Client: The target is a tail assembly chaperone, or possibly one domain of it.

Target sequence: MTEPKSFDIDGVTYNMNLANALPAWAVLKKAGKLFKGIGNADIVGKDNKVDGKKAMLVILDAVLDNAGSDEVTAIEDLIFKNTVVVVNGTPRKLGDVKDQHFNQYRSHILPILKEGLLFQFADFFKGNGLSGIAGLAMPSTK

Starting nanobody: QVQLQESGGGLVQAGGSLRLSCAASGSITSDSLMGWYRQAPGKQREFVAISDTEFSFYAGSVKGRFTISRDNAKNTVYLQMNSLEPEDTAVYYCNVYNRKKEYWGQGTQVTVSA

Structure prediction before any mutation:
């Protein structure tokens, strides 16, 4: 998980670098209320343990439902800050060019958010690290 | 504004090493993208390496041989160039991209002989 992740959408190359752990953790703590849906146990994998990828897909739904919140903005900023976009051979930080870039590539916003959530945060939900976050973010609601 | 001064270019035999330096004067931030481009005779300028304080990104042709680093206290970016090949011969330009503004140095010549 320490190697950069590269992917292409419509001929545009994106390269994500893993954020330092403590800054990413700070974003998760600020976004704790987006974890309300995790408590429904639809994030359990085949080994009967919490699957980090399934957990992040639940978080993506919460991000979409809460667009415009400070919590979602913090997640977006971390992802865009740590993503390099290459257009015509010229690399730029996506966070530095996002307004102009997404005006041209609107359909790239959601795929980038999905890939960024998975790449930046899924490892916090592996093993023993998940029990602390899940307990704090799981309200008894239905 | 930002002024850039490169140094460290020169002539070196294939397989050798050079270290380029670029000192920035003026107002830059830690989240500025600093890096190196190069232009060989008869070719378009191409990306080599960029960095901020948290990550580095390299062109495929130099990955594993070149290492970019920054000294934020000195506002200086370095390019350690190892295992140099004749194809690395070019003018190397320092570049800073900050808040939609881009700054270039005057370039330093690197020549790699067989």
């Amino acid at each position: 998980m320490t190697e950069p992740k590269s992917f292409d959408i419509d001929g545009v190359t994106y390269n994500m670098n893993l954020a330092n752990a403590l800054p990413a953790w700070a974003v998760l703590k600020k976004a704790g209320k987006l974890f309300k849906g995790i408590g429904n146990a639809d994030i359990v994998g085949k080994d009967n343990k919490v699957d980090g990828k399934k957990a992040m897909l639940v978080i993506l739904d919460a991000v979409l439902d809460n667009a415009g919140s400070d919590e979602v903005t913090a997640i977006e900023d971390l992802i865009f800050k740590n993503t390099v976009v290459v257009v015509n051979g010229t690399p730029r930080k996506l966070g530095d060019v996002k307004d102009q870039h997404f005006n041209q590539y609107r359909s790239h916003i959601l795929p980038i958010l999905k890939e960024g959530l998975l790449f930046q945060f899924a490892d916090f939900f592996k093993g023993n690290g998940l029990s602390g976050i899940a307990g704090l973010a799981m309200p008894s609601t239905k | 504004q930002v002024q850039l001064q490169e140094s460290g270019g020169g002539l070196v035999q294939a397989g050798g090493s050079l270290r380029l330096s670029c000192a920035a004067s003026g107002s830059i931030t830690s989240d500025s993208l600093m890096g190196w481009y190069r232009q060989a005779p008869g070719k378009q300028r191409e990306f080599v390496a960029i960095s901020d304080t948290e990550f580095s990104f390299y062109a495929g042709s130099v990955k594993g041989r070149f290492t970019i680093s920054r000294d934020n206290a000195k506002n200086t970016v370095y390019l350690q160039m190892n295992s140099l090949e004749p194809e690395d011969t070019a003018v190397y330009y320092c570049n800073v991209y900050n808040r939609k503004k881009e700054y270039w140095g005057q370039g330093t010549q690197v020549t790699v002989s067989a």

Consultant: All structures and binding changes discussed here are computed predictions, with none measured in an experiment.

Client: Numbering each chain sequentially, what does F55→Y do in the nanobody's CDR2? F55 rests against the target's N17, V84 and K93.

Consultant: The modelled interface deteriorates sharply, and the mutant has no reliable docked position. Tyrosine adds only a hydroxyl, so that polar group may be hard to accommodate at the ring's tip. The starting design remains the current lead.

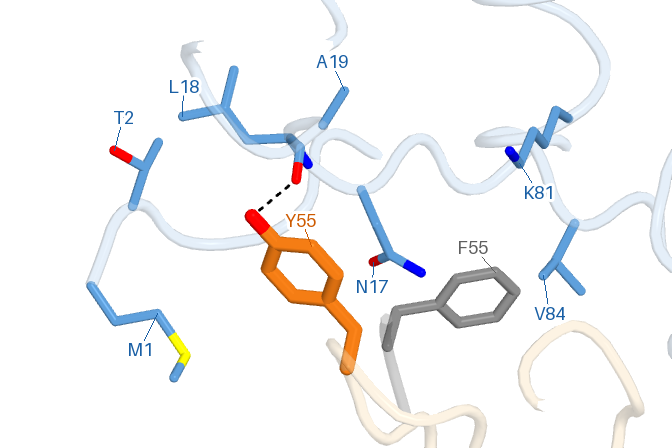
F55→Y near target N17, K81 and V84, with the old side chain in gray, the new one in orange and target residues in blue. The close-ups each come from a single predicted structure, whose polar contacts are dashed; only those that persist from model to model count as bonds in the text.

Client: What about F55→D together with Y97→Q? The binder's Y97, in CDR3, lies against target R92.

Consultant: The pair is predicted to be very damaging, leaving the binding arrangement uncertain. Both substitutions trade an aromatic ring for a smaller polar group, which probably costs contact surface, but their effects can't be separated.

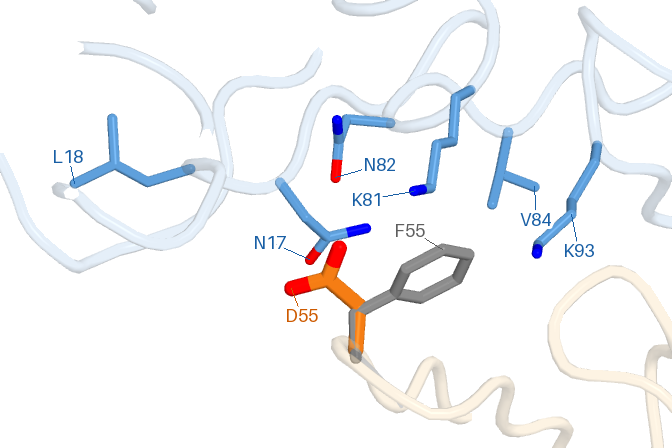
F55→D, laid onto the earlier design's pose, near target N17, V84 and K93.

Client: R99 in CDR3 has no consistent contact with the target. How does R99→P fare?

Consultant: Predicted binding is improved, and this mutant becomes the current lead. P99 settles against target D96. Proline restricts the backbone, so it may hold the loop in a shape that suits this helical part of the target.

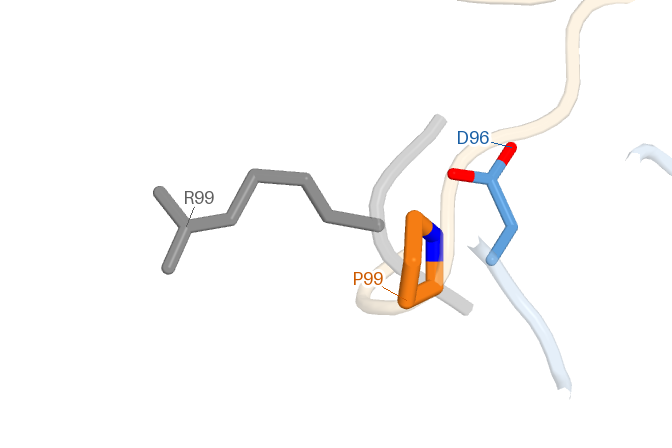
R99→P beside target D96.

Client: And D52→Q? In CDR2, D52 forms a salt bridge with target K93.

Consultant: That is predicted to be severely harmful, and no dependable complex emerges. Glutamine can form hydrogen bonds, but it is longer and neutral. The lysine likely needs a negative partner at close range, so D52 stays.

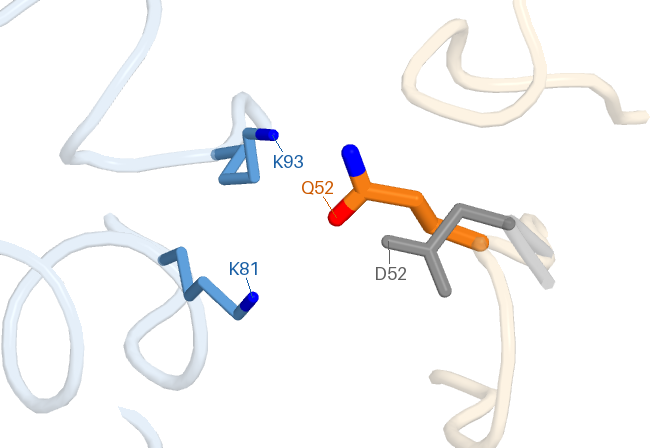
D52→Q near target K81 and K93.

Client: E102 in CDR3 makes a salt bridge with target R92. What happens with E102→I?

Consultant: Predicted binding is greatly reduced, and the nanobody can't be placed with confidence. Isoleucine offers neither charge nor hydrogen bonding to the arginine, which suggests this ion pair helps anchor CDR3. E102 is kept.

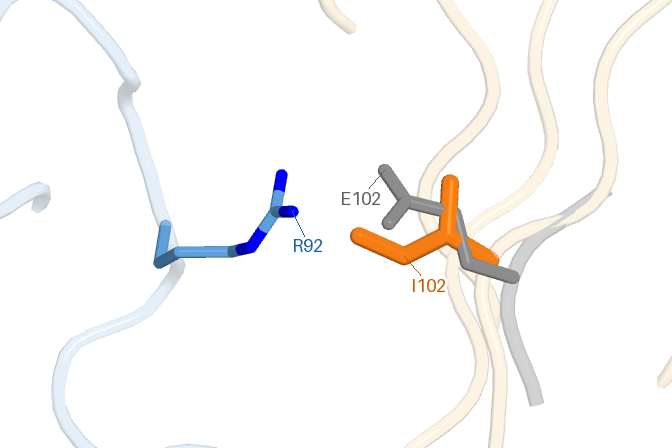
E102→I, laid onto the earlier design's pose, beside target R92.

Client: Suppose the substitution is F55→W, at the ring that touches target N17, V84 and K93.

Consultant: The modelled interface improves, making this the current lead. W55 keeps those neighbours and reaches target N82, with which it forms a hydrogen bond. The broader ring and its NH donor plausibly suit this partly polar patch. The gain comes even though the binder's L33 loses contact with target R92 and its E54 loses a salt bridge to target K81.

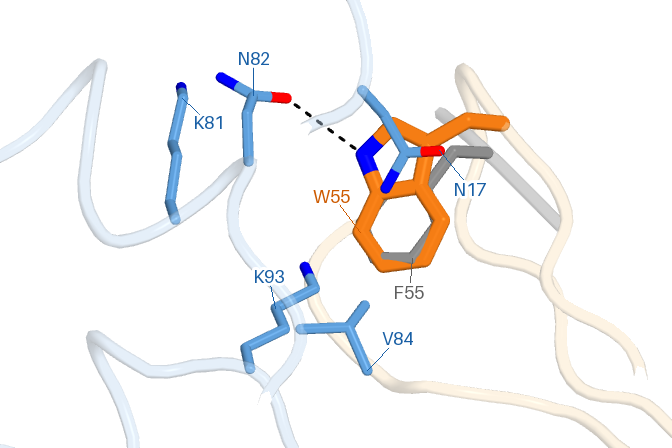
F55→W among target N17, K81, N82, V84 and K93.

Client: F57, also in CDR2, covers the target's N15, V84, V86 and P91. How does F57→Y compare?

Consultant: It is predicted to be tolerated, with no clear gain, so the current lead keeps F57. Tyrosine touches the same residues, and the binder's L33 regains contact with target R92. The ring seems to do the work, with room to spare for a hydroxyl.

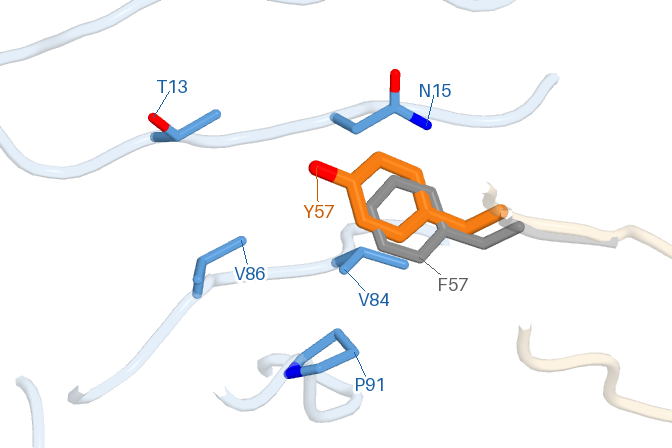
F57→Y near target N15, V84, V86 and P91.

Client: What if that same ring is replaced through F57→T?

Consultant: The modelled interface deteriorates badly. T57 still touches target N15 and forms a hydrogen bond to N17, but it loses V84, V86 and P91. A polar contact apparently can't repay uncovering that hydrophobic patch.

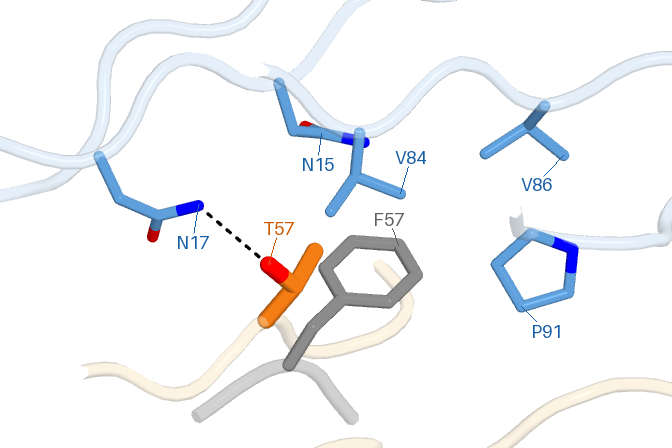
F57→T with target N15, N17, V84, V86 and P91.

Client: How about Y97→V on its own, where the tyrosine lies against target R92?

Consultant: Predicted binding is reduced by a wide margin, and the mutant finds no convincing pose. An aromatic face can stack with arginine's flat, charged end. Valine is hydrophobic but probably too short to do the same job, so Y97 stays.

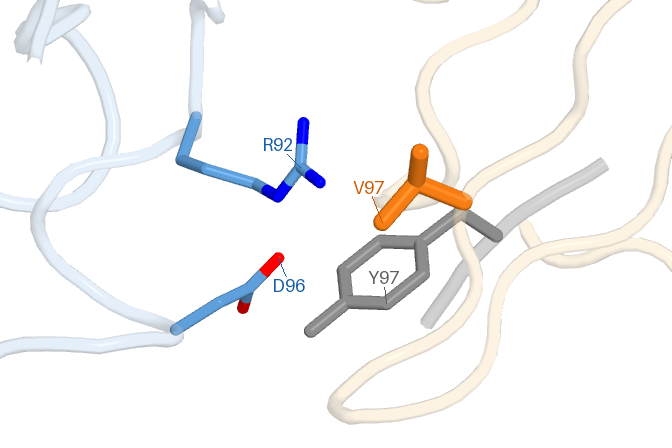
Y97→V near target R92 and D96.

Client: W55 now touches target N17, N82, V84 and K93, with a hydrogen bond to N82. What does W55→Y do?

Consultant: It is predicted to be strongly damaging, and W55 is retained. Y55 still meets N17, N82 and V84, but the hydrogen bond and the K93 contact disappear. Tyrosine has now fared poorly against both phenylalanine and tryptophan, so its hydroxyl may push the ring out of position.

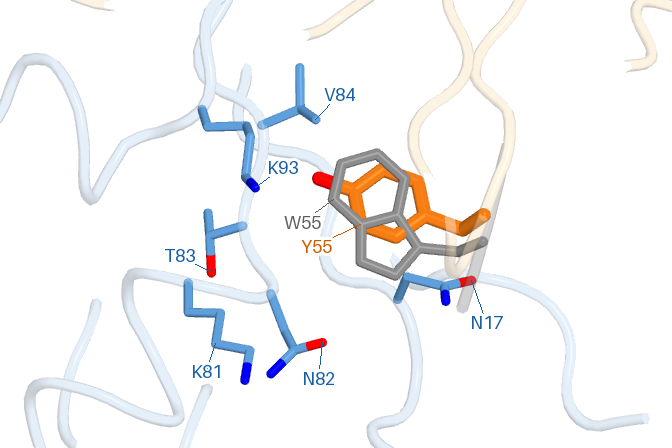
W55→Y among target N17, K81, N82, V84 and K93.

Client: In the current lead, E54 of CDR2 touches N20 in a target loop. What is the effect of E54→P?

Consultant: Predicted binding is essentially unchanged, and the substitution isn't carried forward. P54 also touches N20. Elsewhere, the binder's Y37 picks up target T90, while its L33 loses target K93. The negative charge at position 54 appears dispensable.

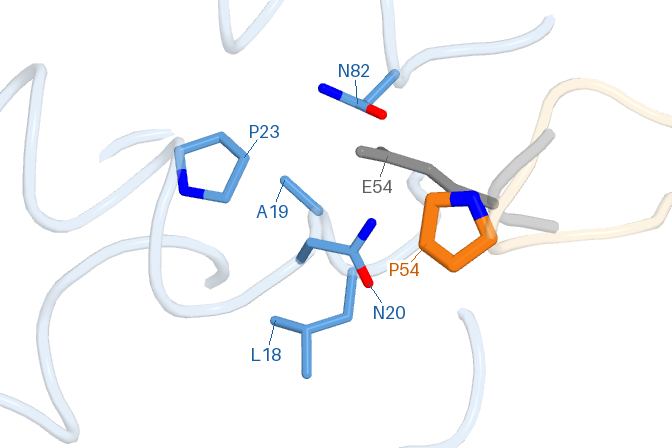
E54→P near target A19, N20 and N82.

Client: Take D52→W with Y97→R. The old residues pair with target K93 and lie against target R92, respectively.

Consultant: Together they are predicted to be very harmful, with no trustworthy pose. Tryptophan puts bulk where the salt bridge was, and arginine brings a positive charge close to R92. Either could be responsible, since both positions have also fared badly with single substitutions.

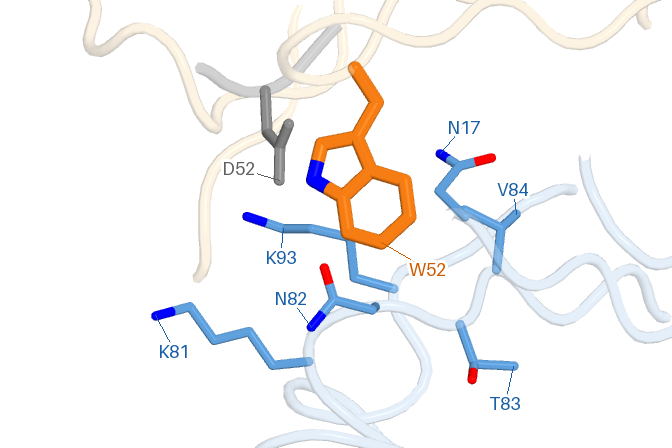
D52→W near target K81, V84 and K93.

Client: What does F57→I do to the patch of target N15, V84, V86 and P91?

Consultant: Here the modelled interface deteriorates greatly, and F57 stays. Of those partners, I57 retains only V84. Hydrophobic character alone seems insufficient, as a branched side chain doesn't span the surface the way a flat ring does.

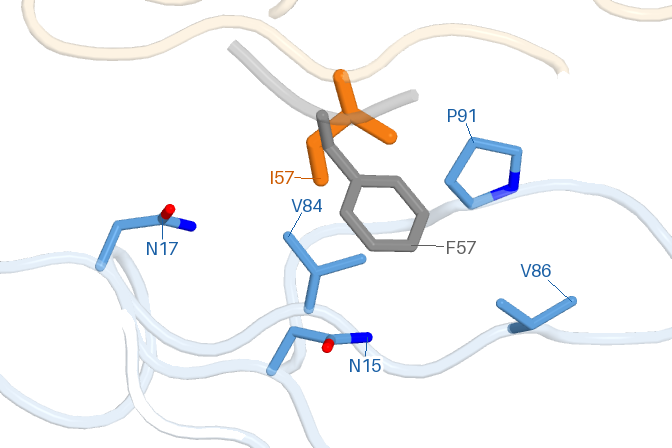
F57→I with target N15, V84, V86 and P91.

Client: Consider L33→V in CDR1 with Y97→F in CDR3. L33 touches target K93, and Y97 touches target R92.

Consultant: This combination is predicted to be advantageous, and both substitutions enter the current lead. V33 keeps the K93 contact, while F97 holds R92 and also reaches target D96 and V97. The binder's W55 shifts its hydrogen bond from target N82 to the backbone of K81. Losing the hydroxyl may let the ring at 97 sit closer to the helix, but neither substitution is tested alone, so neither can take the credit.

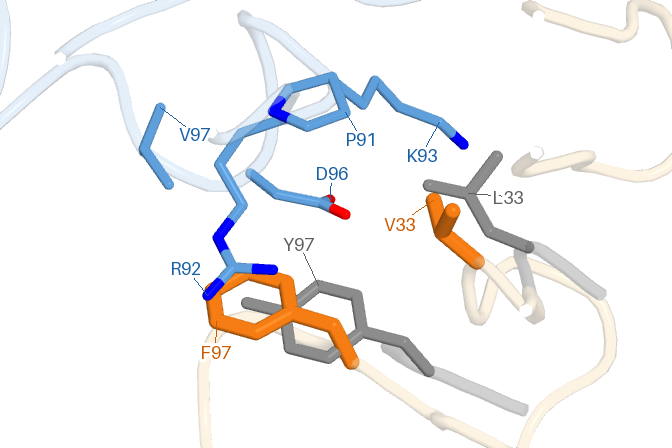
Y97→F and L33→V near target R92, K93, D96 and V97.

Client: And E54→S with F57→W? E54 now has a hydrogen bond to target N20, and F57 still covers N15, V84, V86 and P91.

Consultant: Predicted binding is much reduced, so neither is adopted. S54 makes no lasting target contact, and W57 touches only N15. Tryptophan may be too bulky to lie on this patch. That would fit the earlier sensitivity of position 57, though a cost from the serine can't be excluded.

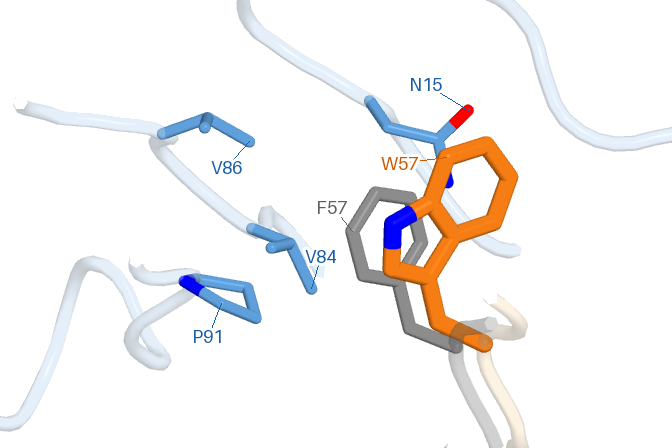
F57→W with target N15, V84, V86 and P91.

Client: Which design comes out best overall?

Consultant: The one carrying L33→V, F55→W, Y97→F and R99→P. Its predicted binding is greatly improved over the start, although confidence in the modelled interface is only moderate.

Final nanobody: QVQLQESGGGLVQAGGSLRLSCAASGSITSDSVMGWYRQAPGKQREFVAISDTEWSFYAGSVKGRFTISRDNAKNTVYLQMNSLEPEDTAVYYCNVFNPKKEYWGQGTQVTVSA

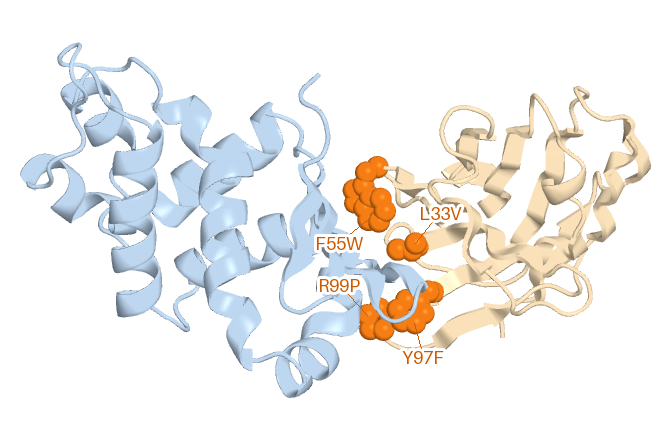
The whole final complex, with the target in pale blue, the binder in pale orange and the side chains that differ from the start as orange spheres.

Client: So what does this target want from a binder?

Consultant: The predictions favor acidic partners for its neighbouring basic residues, with binder D52 facing target K93 and binder E102 facing target R92. Around those salt bridges they favor aromatic rings, each with its own fit. Position 55 does best with tryptophan, over target N17, V84 and K93. Position 57 takes phenylalanine or tyrosine, across target N15, V84, V86 and P91. Position 97 suits a ring against target R92, and the best design has phenylalanine there, accompanied by V33.

Proline is favored at 99, beside target D96, while 54 accepts either glutamate or proline. The binder's F47 and I50 touch target P91, and its D31 backbone forms a hydrogen bond with K93, but those positions are untested. The predictions argue against neutralizing D52 or E102, placing tyrosine at 55, or shrinking the ring at 57 or 97 to a short branched side chain. Tryptophan at 57 is also suspect, though it appears only in a double mutant.